Engineer: The target is an HXXEE domain-containing protein from unclassified Chloroflexota.

Target sequence: MAAQLARYRPRVVATPWLTLLSILAVSQTTHLFEHVAQIVQIHILGLSGPAARGVVGQLDVEWVHFMWNAWVLLALAILVPSFRRNWWLIGVTLFAGWHLLEHAVIMSTYLRTGVVGSPGLLSAGGLIGGGLPLARPDLHFLYNLAETLPLLIGWKVELEKA

Starting minibinder: GEEDEVSEEEDQAEENEIQLEKLLFLVTIDNFDYVGKVLGSGKGIEESFRLISDKFAANFQRVVDFVKMITQ

Predicted complex (target, then binder):
């Protein structure tokens, strides 16, 4: 009895941090589905410009995506100290930093010039070497996929510990 | 005793919270998988949207039903 009680391990992380991780993961998966809708609009329906901004992105597309990525990075920065051994969450935090930097460049162009849809750093026409041969919607779909999958894996890891 | 009863209620509430978060994970994965299945199935866009929306609604209801159960 005493040895079994001594082996009882309280939860490593307080419940509020697991709840925040769950909220982040659900909301980021929902946001990935927004990018799926955009990809369908562009590549299956042949839409362009404002008609290819997803479902929710019909609002101000530049501010919506900047604020979303700021939320994701902020939430991850709060969570990583509580989940320091979770390399999935650390990795997605570093990647989310790059993704927010992309949107900071896009937002800077938008605020200075009024141009919507600028390529940022790495989409076609981007500031780093003219970018990759990927249009901005395709690149940013891949960014969201690369963030969502490790986030779901890191979430599963923490749920299994609970 | 009274302390044992309070401790059991706190343990049940904590376990219910963990089970809710595990349910959120399961419905999130189920939604993700279903989107992939529907988009890979060759159905038209209108039917795909309806099927995905119905799936999301059903999974949301599963979460709501669980919350109702643990708060009765």
């Amino acid at each position: 009895m005493a040895a079994q009680l001594a082996r009882y391990r309280p939860r490593v992380v307080a419940t509020p941090w697991l709840t925040l991780l769950s909220i982040l993961a659900v909301s980021q998966t929902t946001h990935l589905f927004e990018h799926v809708a955009q990809i369908v609009q562009i590549h299956i329906l042949g839409l362009s410009g404002p008609a290819a901004r997803g479902v929710v992105g019909q609002l101000d597309v530049e501010w919506v995506h900047f604020m979303w990525n700021a939320w994701v990075l902020l939430a991850l920065a709060i969570l990583v100290p509580s989940f320091r051994r979770n390399w999935w969450l650390i990795g997605v935090t570093l990647f989310a930093g790059w993704h927010l930097l992309e949107h900071a460049v896009i937002m800077s162009t938008y605020l200075r010039t009024g141009v919507v849809g600028s390529p940022g750093l790495l989409s076609a026409g981007g500031l780093i070497g003219g970018g990759l041969p990927l249009a901005r919607p395709d690149l940013h779909f891949l960014y969201n996929l690369a963030e969502t999958l490790p986030l779901l894996i890191g979430w599963k890891v923490e749920l299994e510990k609970a | 005793g009274e302390e044992d009863e309070v401790s059991e209620e706190e343990d049940q509430a904590e376990e219910n919270e963990i089970q809710l978060e595990k349910l959120l994970f399961l419905v999130t994965i189920d939604n993700f998988d279903y989107v992939g299945k529907v988009l890979g199935s060759g159905k038209g866009i209108e039917e795909s949207f309806r099927l995905i929306s119905d799936k999301f609604a059903a999974n949301f209801q599963r979460v709501v039903d669980f919350v109702k159960m643990i708060t009765q």

Analyst: All structures and outcomes here are computed predictions, plausible but not verified by measurement.

Engineer: How does the binder fare with E14W+E17W+T28H?

Analyst: It ranks far worse, with no reliable placement on the target. In the baseline's first helix, E14 forms a salt bridge with target R11, E17 hydrogen-bonds to target T19, and T28 rests against target T29 and W155. Bulky rings may fit poorly, but no single change can be blamed.

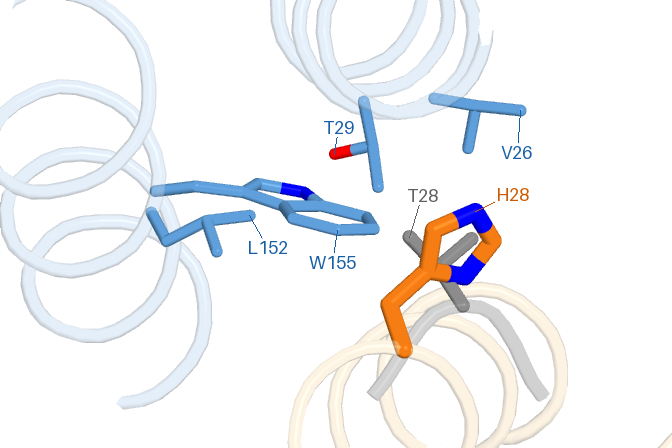
T28H near target T29 and W155, with the old side chain gray, the new one orange and target residues blue. Each close-up shows one of several predicted models, with close polar atoms joined by dashes; some don't hold up in repeat predictions, and the text doesn't count them.

Engineer: What about E21M+T28L+F32A?

Analyst: The predicted effect is strongly negative, leaving the docking uncertain. Methionine cannot reproduce binder E21's hydrogen bonds to target T19, and alanine removes the ring lying against target L32, L149 and L152. Either loss could matter, as could T28L.

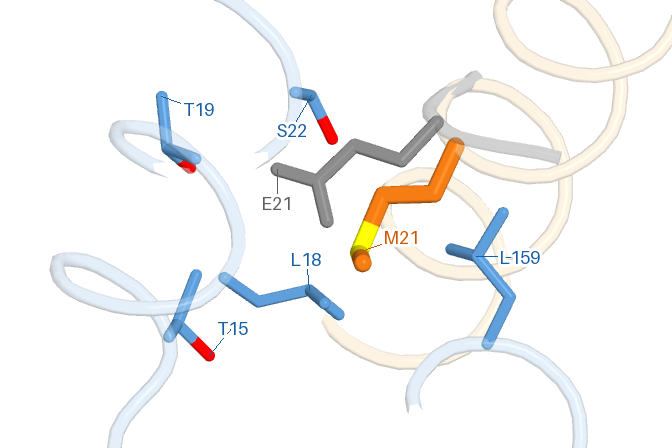
E21M overlaid on the baseline pose, near target L18, T19 and S22.

Engineer: And I18W+F25D+N31S?

Analyst: That comes out far behind, without a dependable pose. Binder I18 contacts target A162, and N31 only grazes target F33, while F25 nestles against target W155, K156 and L159. Placing a charge on that largely nonpolar patch is a plausible cause.

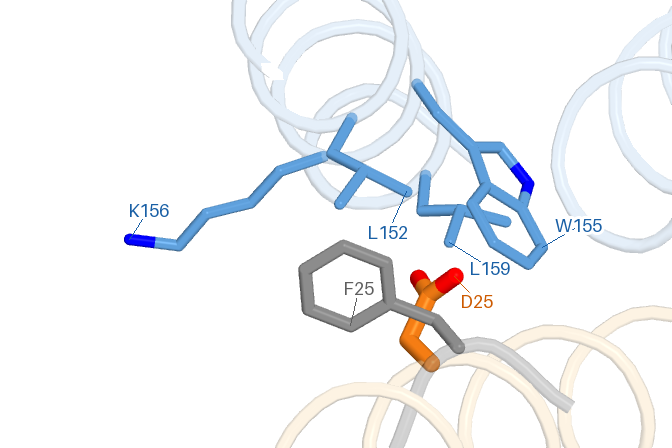
F25D overlaid on the baseline pose, near target W155, K156 and L159.

Engineer: What does L39G do alone?

Analyst: It is expected to reduce affinity sharply, and no clear binding mode emerges. Binder L39 only brushes target V36, so contacts hardly explain this. Glycine may destabilize the binder's first helix.

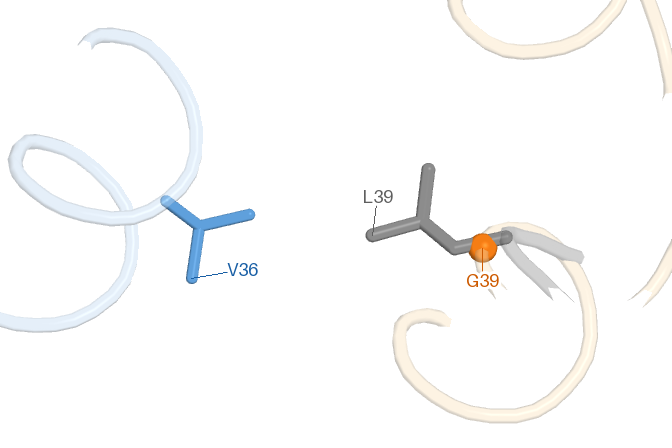
L39G overlaid on the baseline pose, beside target V36.

Engineer: How about F25Y+V35E?

Analyst: The modelled interaction gets much weaker, and the pose is unresolved. Tyrosine adds a hydroxyl to the ring beside target W155, while glutamate replaces the valine touching target F33. Burying either polar group could be costly.

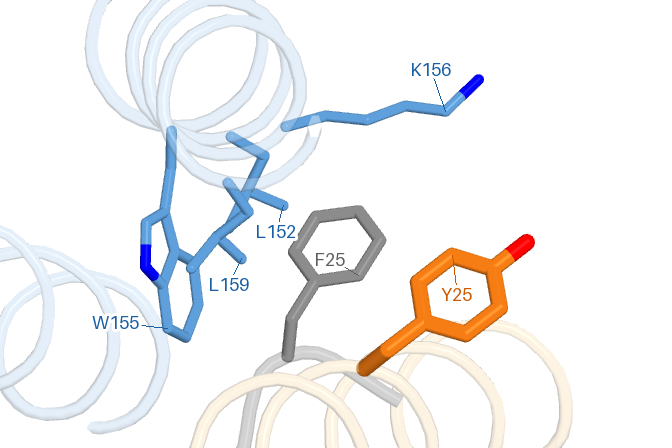
F25Y overlaid on the baseline pose, near target W155 and L159.

Engineer: What happens with E21I+F25V+F56Y?

Analyst: This candidate ranks far worse and cannot be placed reliably. Isoleucine offers target T19 no side-chain hydrogen bond, and valine has less surface for target W155. Binder F56, which meets target F33 from the second helix, also gains a hydroxyl. Their effects cannot be separated.

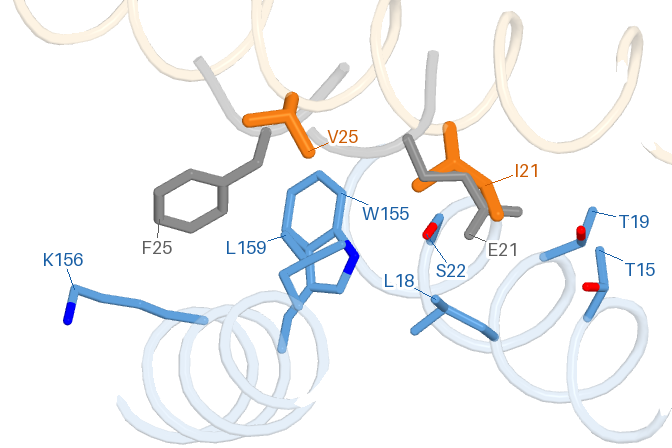
E21I+F25V near target T19, S22, W155 and L159.

Engineer: And E21L+T28L?

Analyst: Predicted affinity falls steeply, with no settled pose. Binder position 21 loses its polar group for target T19, while a larger side chain at 28 might crowd target T29 and W155.

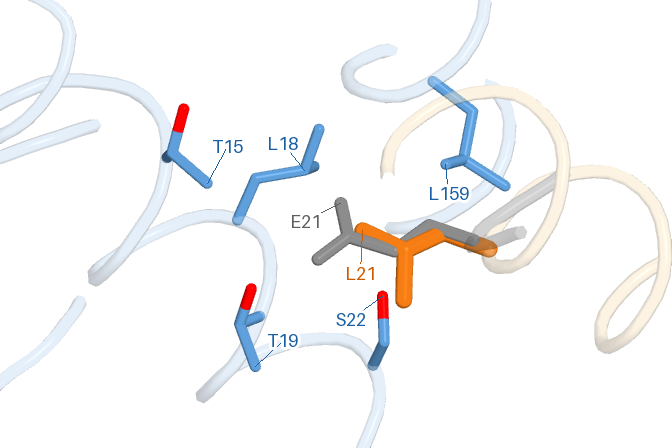
E21L near target L18, T19 and S22.

Engineer: What about E17D+I18R+E21F?

Analyst: It falls far behind in the prediction, and its placement is uncertain. Both binder glutamates hydrogen-bond to target T19; aspartate may be too short, and phenylalanine lacks the chemistry. Arginine also adds charge where isoleucine meets target A162.

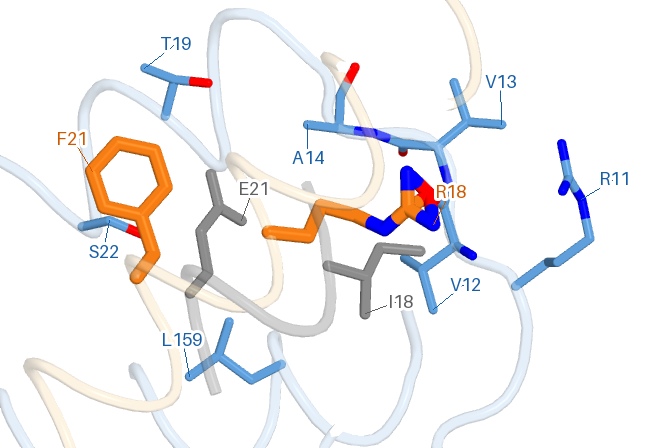
I18R+E21F near target R11, V12, T19 and S22.

Engineer: How does E21Q+T28K do?

Analyst: It ranks much worse, with no trustworthy pose. Glutamine could in principle still hydrogen-bond to target T19, so either its geometry is unsuitable or the long, charged lysine fits poorly beside target T29 and W155, or both.

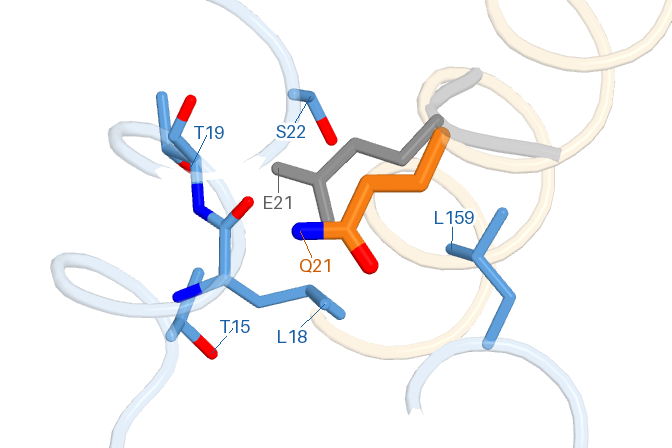
E21Q overlaid on the baseline pose, near target T19 and S22.

Engineer: And E14W+E17S+K22Y?

Analyst: The predicted effect is strongly negative, and the docking is unclear. The candidate gives up the glutamates that engage target R11 and T19, and puts a rigid ring where binder K22 lies along target L159. Any of these might contribute.

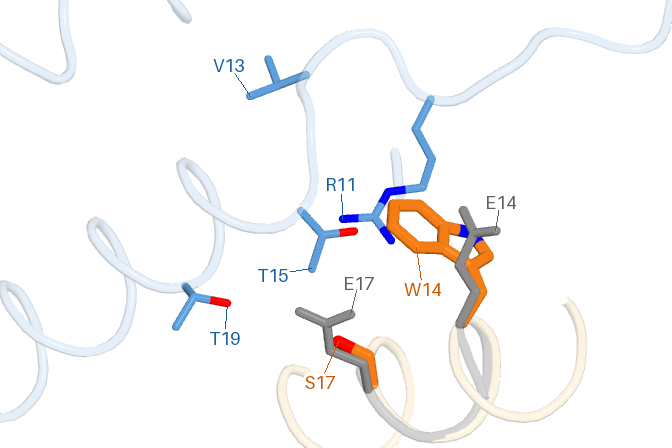
E14W+E17S overlaid on the baseline pose, near target R11, T15 and T19.

Engineer: What does E14S do alone?

Analyst: It is expected to enhance affinity, and becomes the baseline. The salt bridge to target R11 goes, and serine only skims target V12, V13 and A14. That bridge is evidently dispensable; a small side chain may let the helix settle more comfortably.

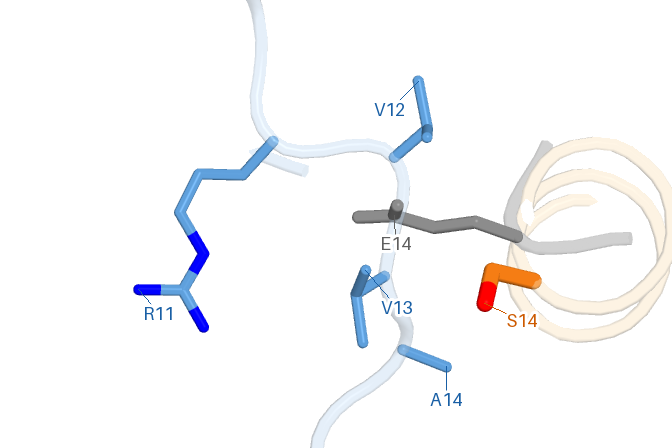
E14S near target R11, V12, V13 and A14.

Engineer: What if E15F+F25W is added?

Analyst: The modelled interaction gets far weaker, with no convincing pose. Binder E15 has no stable target partner, so suspicion falls on the enlarged ring at 25, beside target W155 and L159, though it is not isolated.

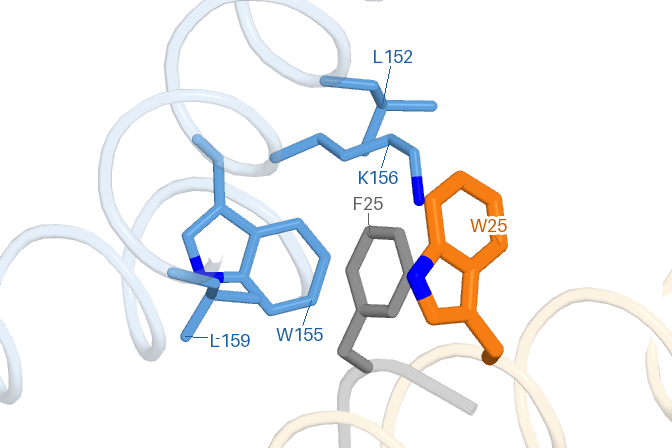
F25W near target L152, W155, K156 and L159.

Engineer: How about E17L+I29W?

Analyst: It comes out ahead and is carried forward. Binder L17 touches target A14, as E17 does in the baseline. Where I29 merely grazes target L152, W29 lies against target L149 and L152, suggesting better hydrophobic coverage, though the credit may be shared. Elsewhere, binder D11 gains a salt bridge to target R11 and E21 a hydrogen bond to target S22, while E21 loses contact with target L18, and binder F32 with target F33.

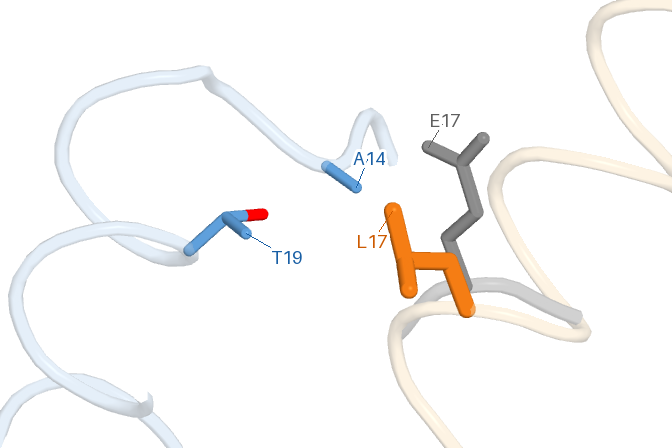
E17L near target A14 and T19.

Engineer: And F25W+I45E?

Analyst: It ranks far worse and lacks a reliable pose. Binder F25 now sits among target L152, W155, K156 and L159, where tryptophan may be too large. Binder I45, in the second helix, meets target V40 and L45, unpromising neighbors for a charge.

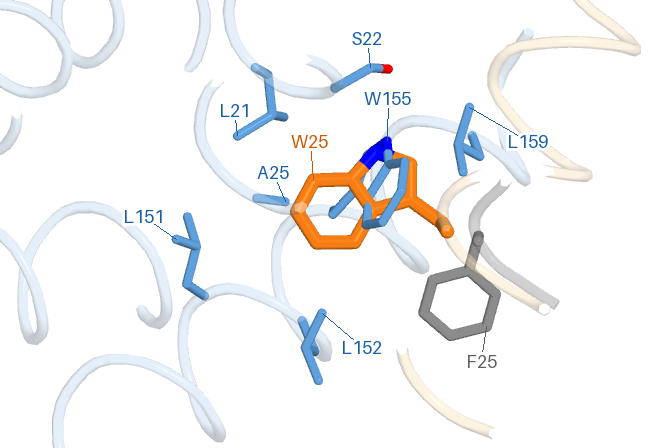
F25W overlaid on the baseline pose, near target L152, W155 and L159.

Engineer: What happens with F25M+F56Y?

Analyst: It is expected to reduce affinity greatly. Binder M25 keeps target W155, K156 and L159 but loses L152, and Y56 hardly reaches target F33. Binder T28 gains target L152, W29 trades target L149 for I153, and N31 loses target F33. Looser packing around both substitutions may be responsible.

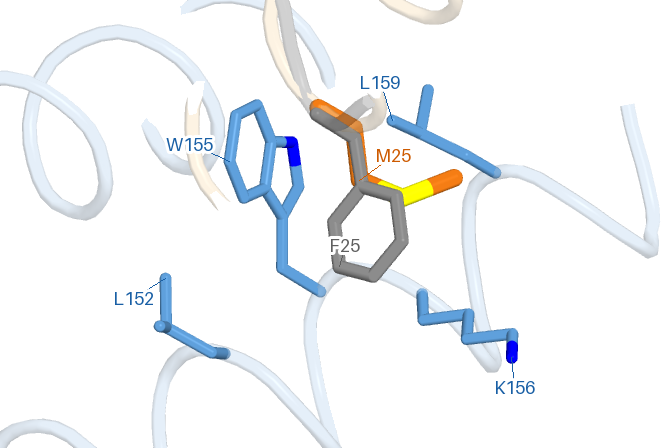
F25M near target L152, W155, K156 and L159.

Engineer: What about K22Y+F56Y?

Analyst: That lands far behind, with its placement unresolved. In the baseline, binder K22 touches target L159 and hydrogen-bonds to the backbone of target A162, while F56 meets target F33. Either tyrosine could disturb these contacts.

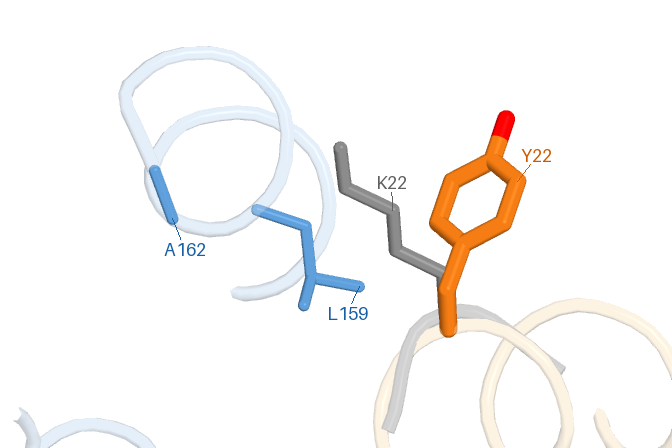
K22Y near target L159 and A162.

Engineer: And I45G alone?

Analyst: The modelled interaction gets much weaker, and the binder docks differently. Instead of resting on target V40 and L45, position 45 now faintly contacts target V12, L159 and E160. Isoleucine probably helps anchor the binder, and glycine may also loosen its helix.

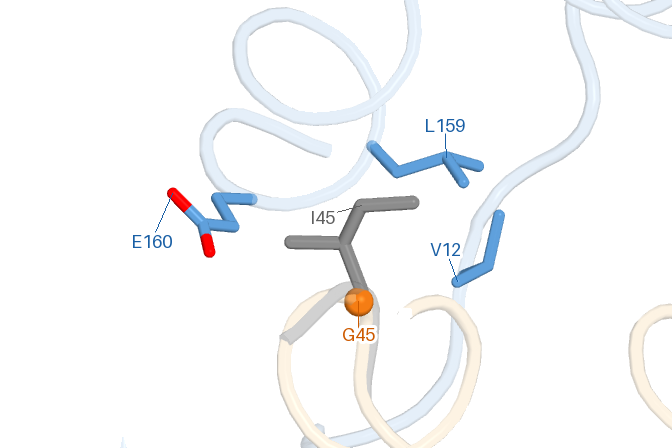
I45G with the old binder overlaid on the new pose, near target V12, L159 and E160.

Engineer: How does S14E+E21H+K22R fare?

Analyst: It ranks about the same, so the baseline stays. Binder E14 regains the salt bridge to target R11, giving up the hydrogen bonds S14 now makes to the backbone of target V12 and A14. H21 preserves hydrogen bonds to target T19 and S22, and R22 bonds to the backbone of target L159 as well as A162. Binder D11, L17 and I18 lose some packing, so gains and losses may cancel.

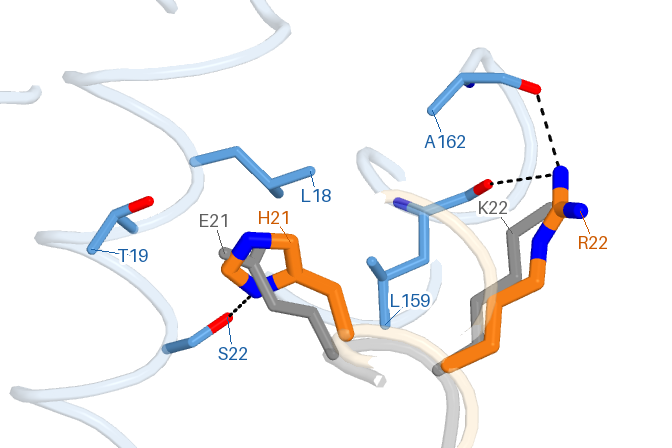
E21H+K22R near target T19, S22, L159 and A162.

Engineer: What about D11A+L17M+E21N?

Analyst: The predicted effect is positive, making this the baseline. Binder A11 exchanges the salt bridge with target R11 for contact with target Y8, and position 17 moves from target A14 to T15 and T19. N21 keeps the hydrogen bonds to target T19 and S22 without a charge, which may ease burial. Binder V6, E8 and S14 gain packing against target R9, L5 and V12 respectively, although S14 loses its bond to target A14, and I18 leaves target V12 and V13. No change can be credited individually.

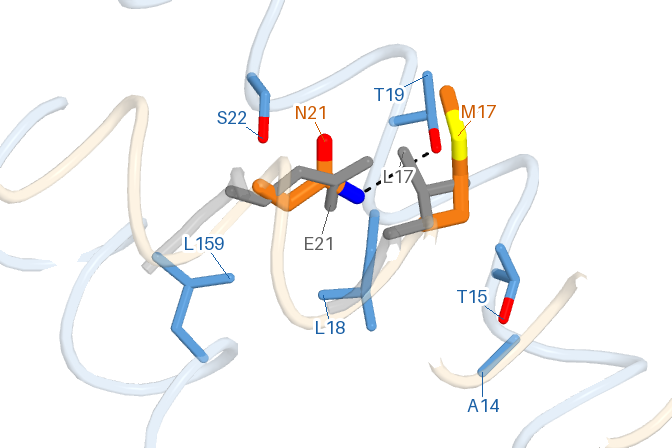
L17M+E21N near target A14, T15, T19 and S22.

Engineer: Which design is best overall?

Analyst: That one, carrying D11A+E14S+E17M+E21N+I29W relative to the start. It ranks far better than the starting design, with a confidently predicted interface.

Final sequence: GEEDEVSEEEAQASENMIQLNKLLFLVTWDNFDYVGKVLGSGKGIEESFRLISDKFAANFQRVVDFVKMITQ

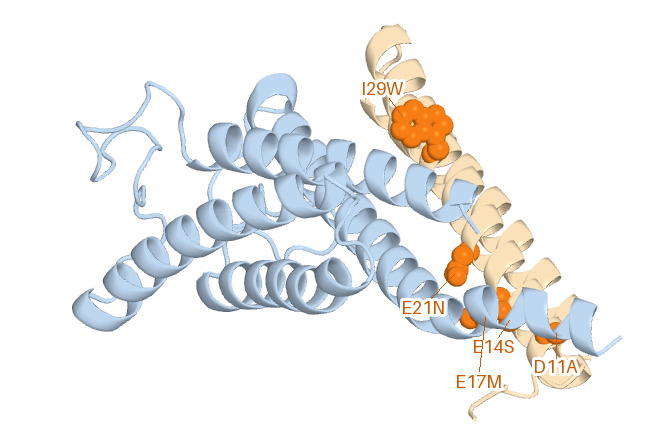
The final complex, with the target pale blue, the binder pale orange and side chains that differ from the start as orange spheres.

Engineer: What does this target want from a binder?

Analyst: The predictions favor a hydrophobic face on the first helix: F25 against target W155, K156 and L159, W29 against target L152, and F32 against target L32, F33 and L149. Binder V35 and the second helix's F56 also cover target F33, while I45 holds target V40, I44 and L45. A compact T28 appears to suit target T29 and W155.

Toward the binder's N-terminus, they favor a small serine at 14, nonpolar residues at 11 and 17, and a hydrogen-bonding partner for target T19 and S22 at 21. Asparagine, glutamate and histidine all fill that role, although the glutamine candidate ranks poorly. Salt bridges from 11 or 14 to target R11 appear optional.

They disfavor glycine at binder positions 39 and 45. Less certainly, because these changes come only in combinations, they argue against replacing F25, enlarging T28, shrinking F32, nonpolar residues at 21, tryptophan at 14, tyrosine at 22 or 56, and glutamate at 35 or 45.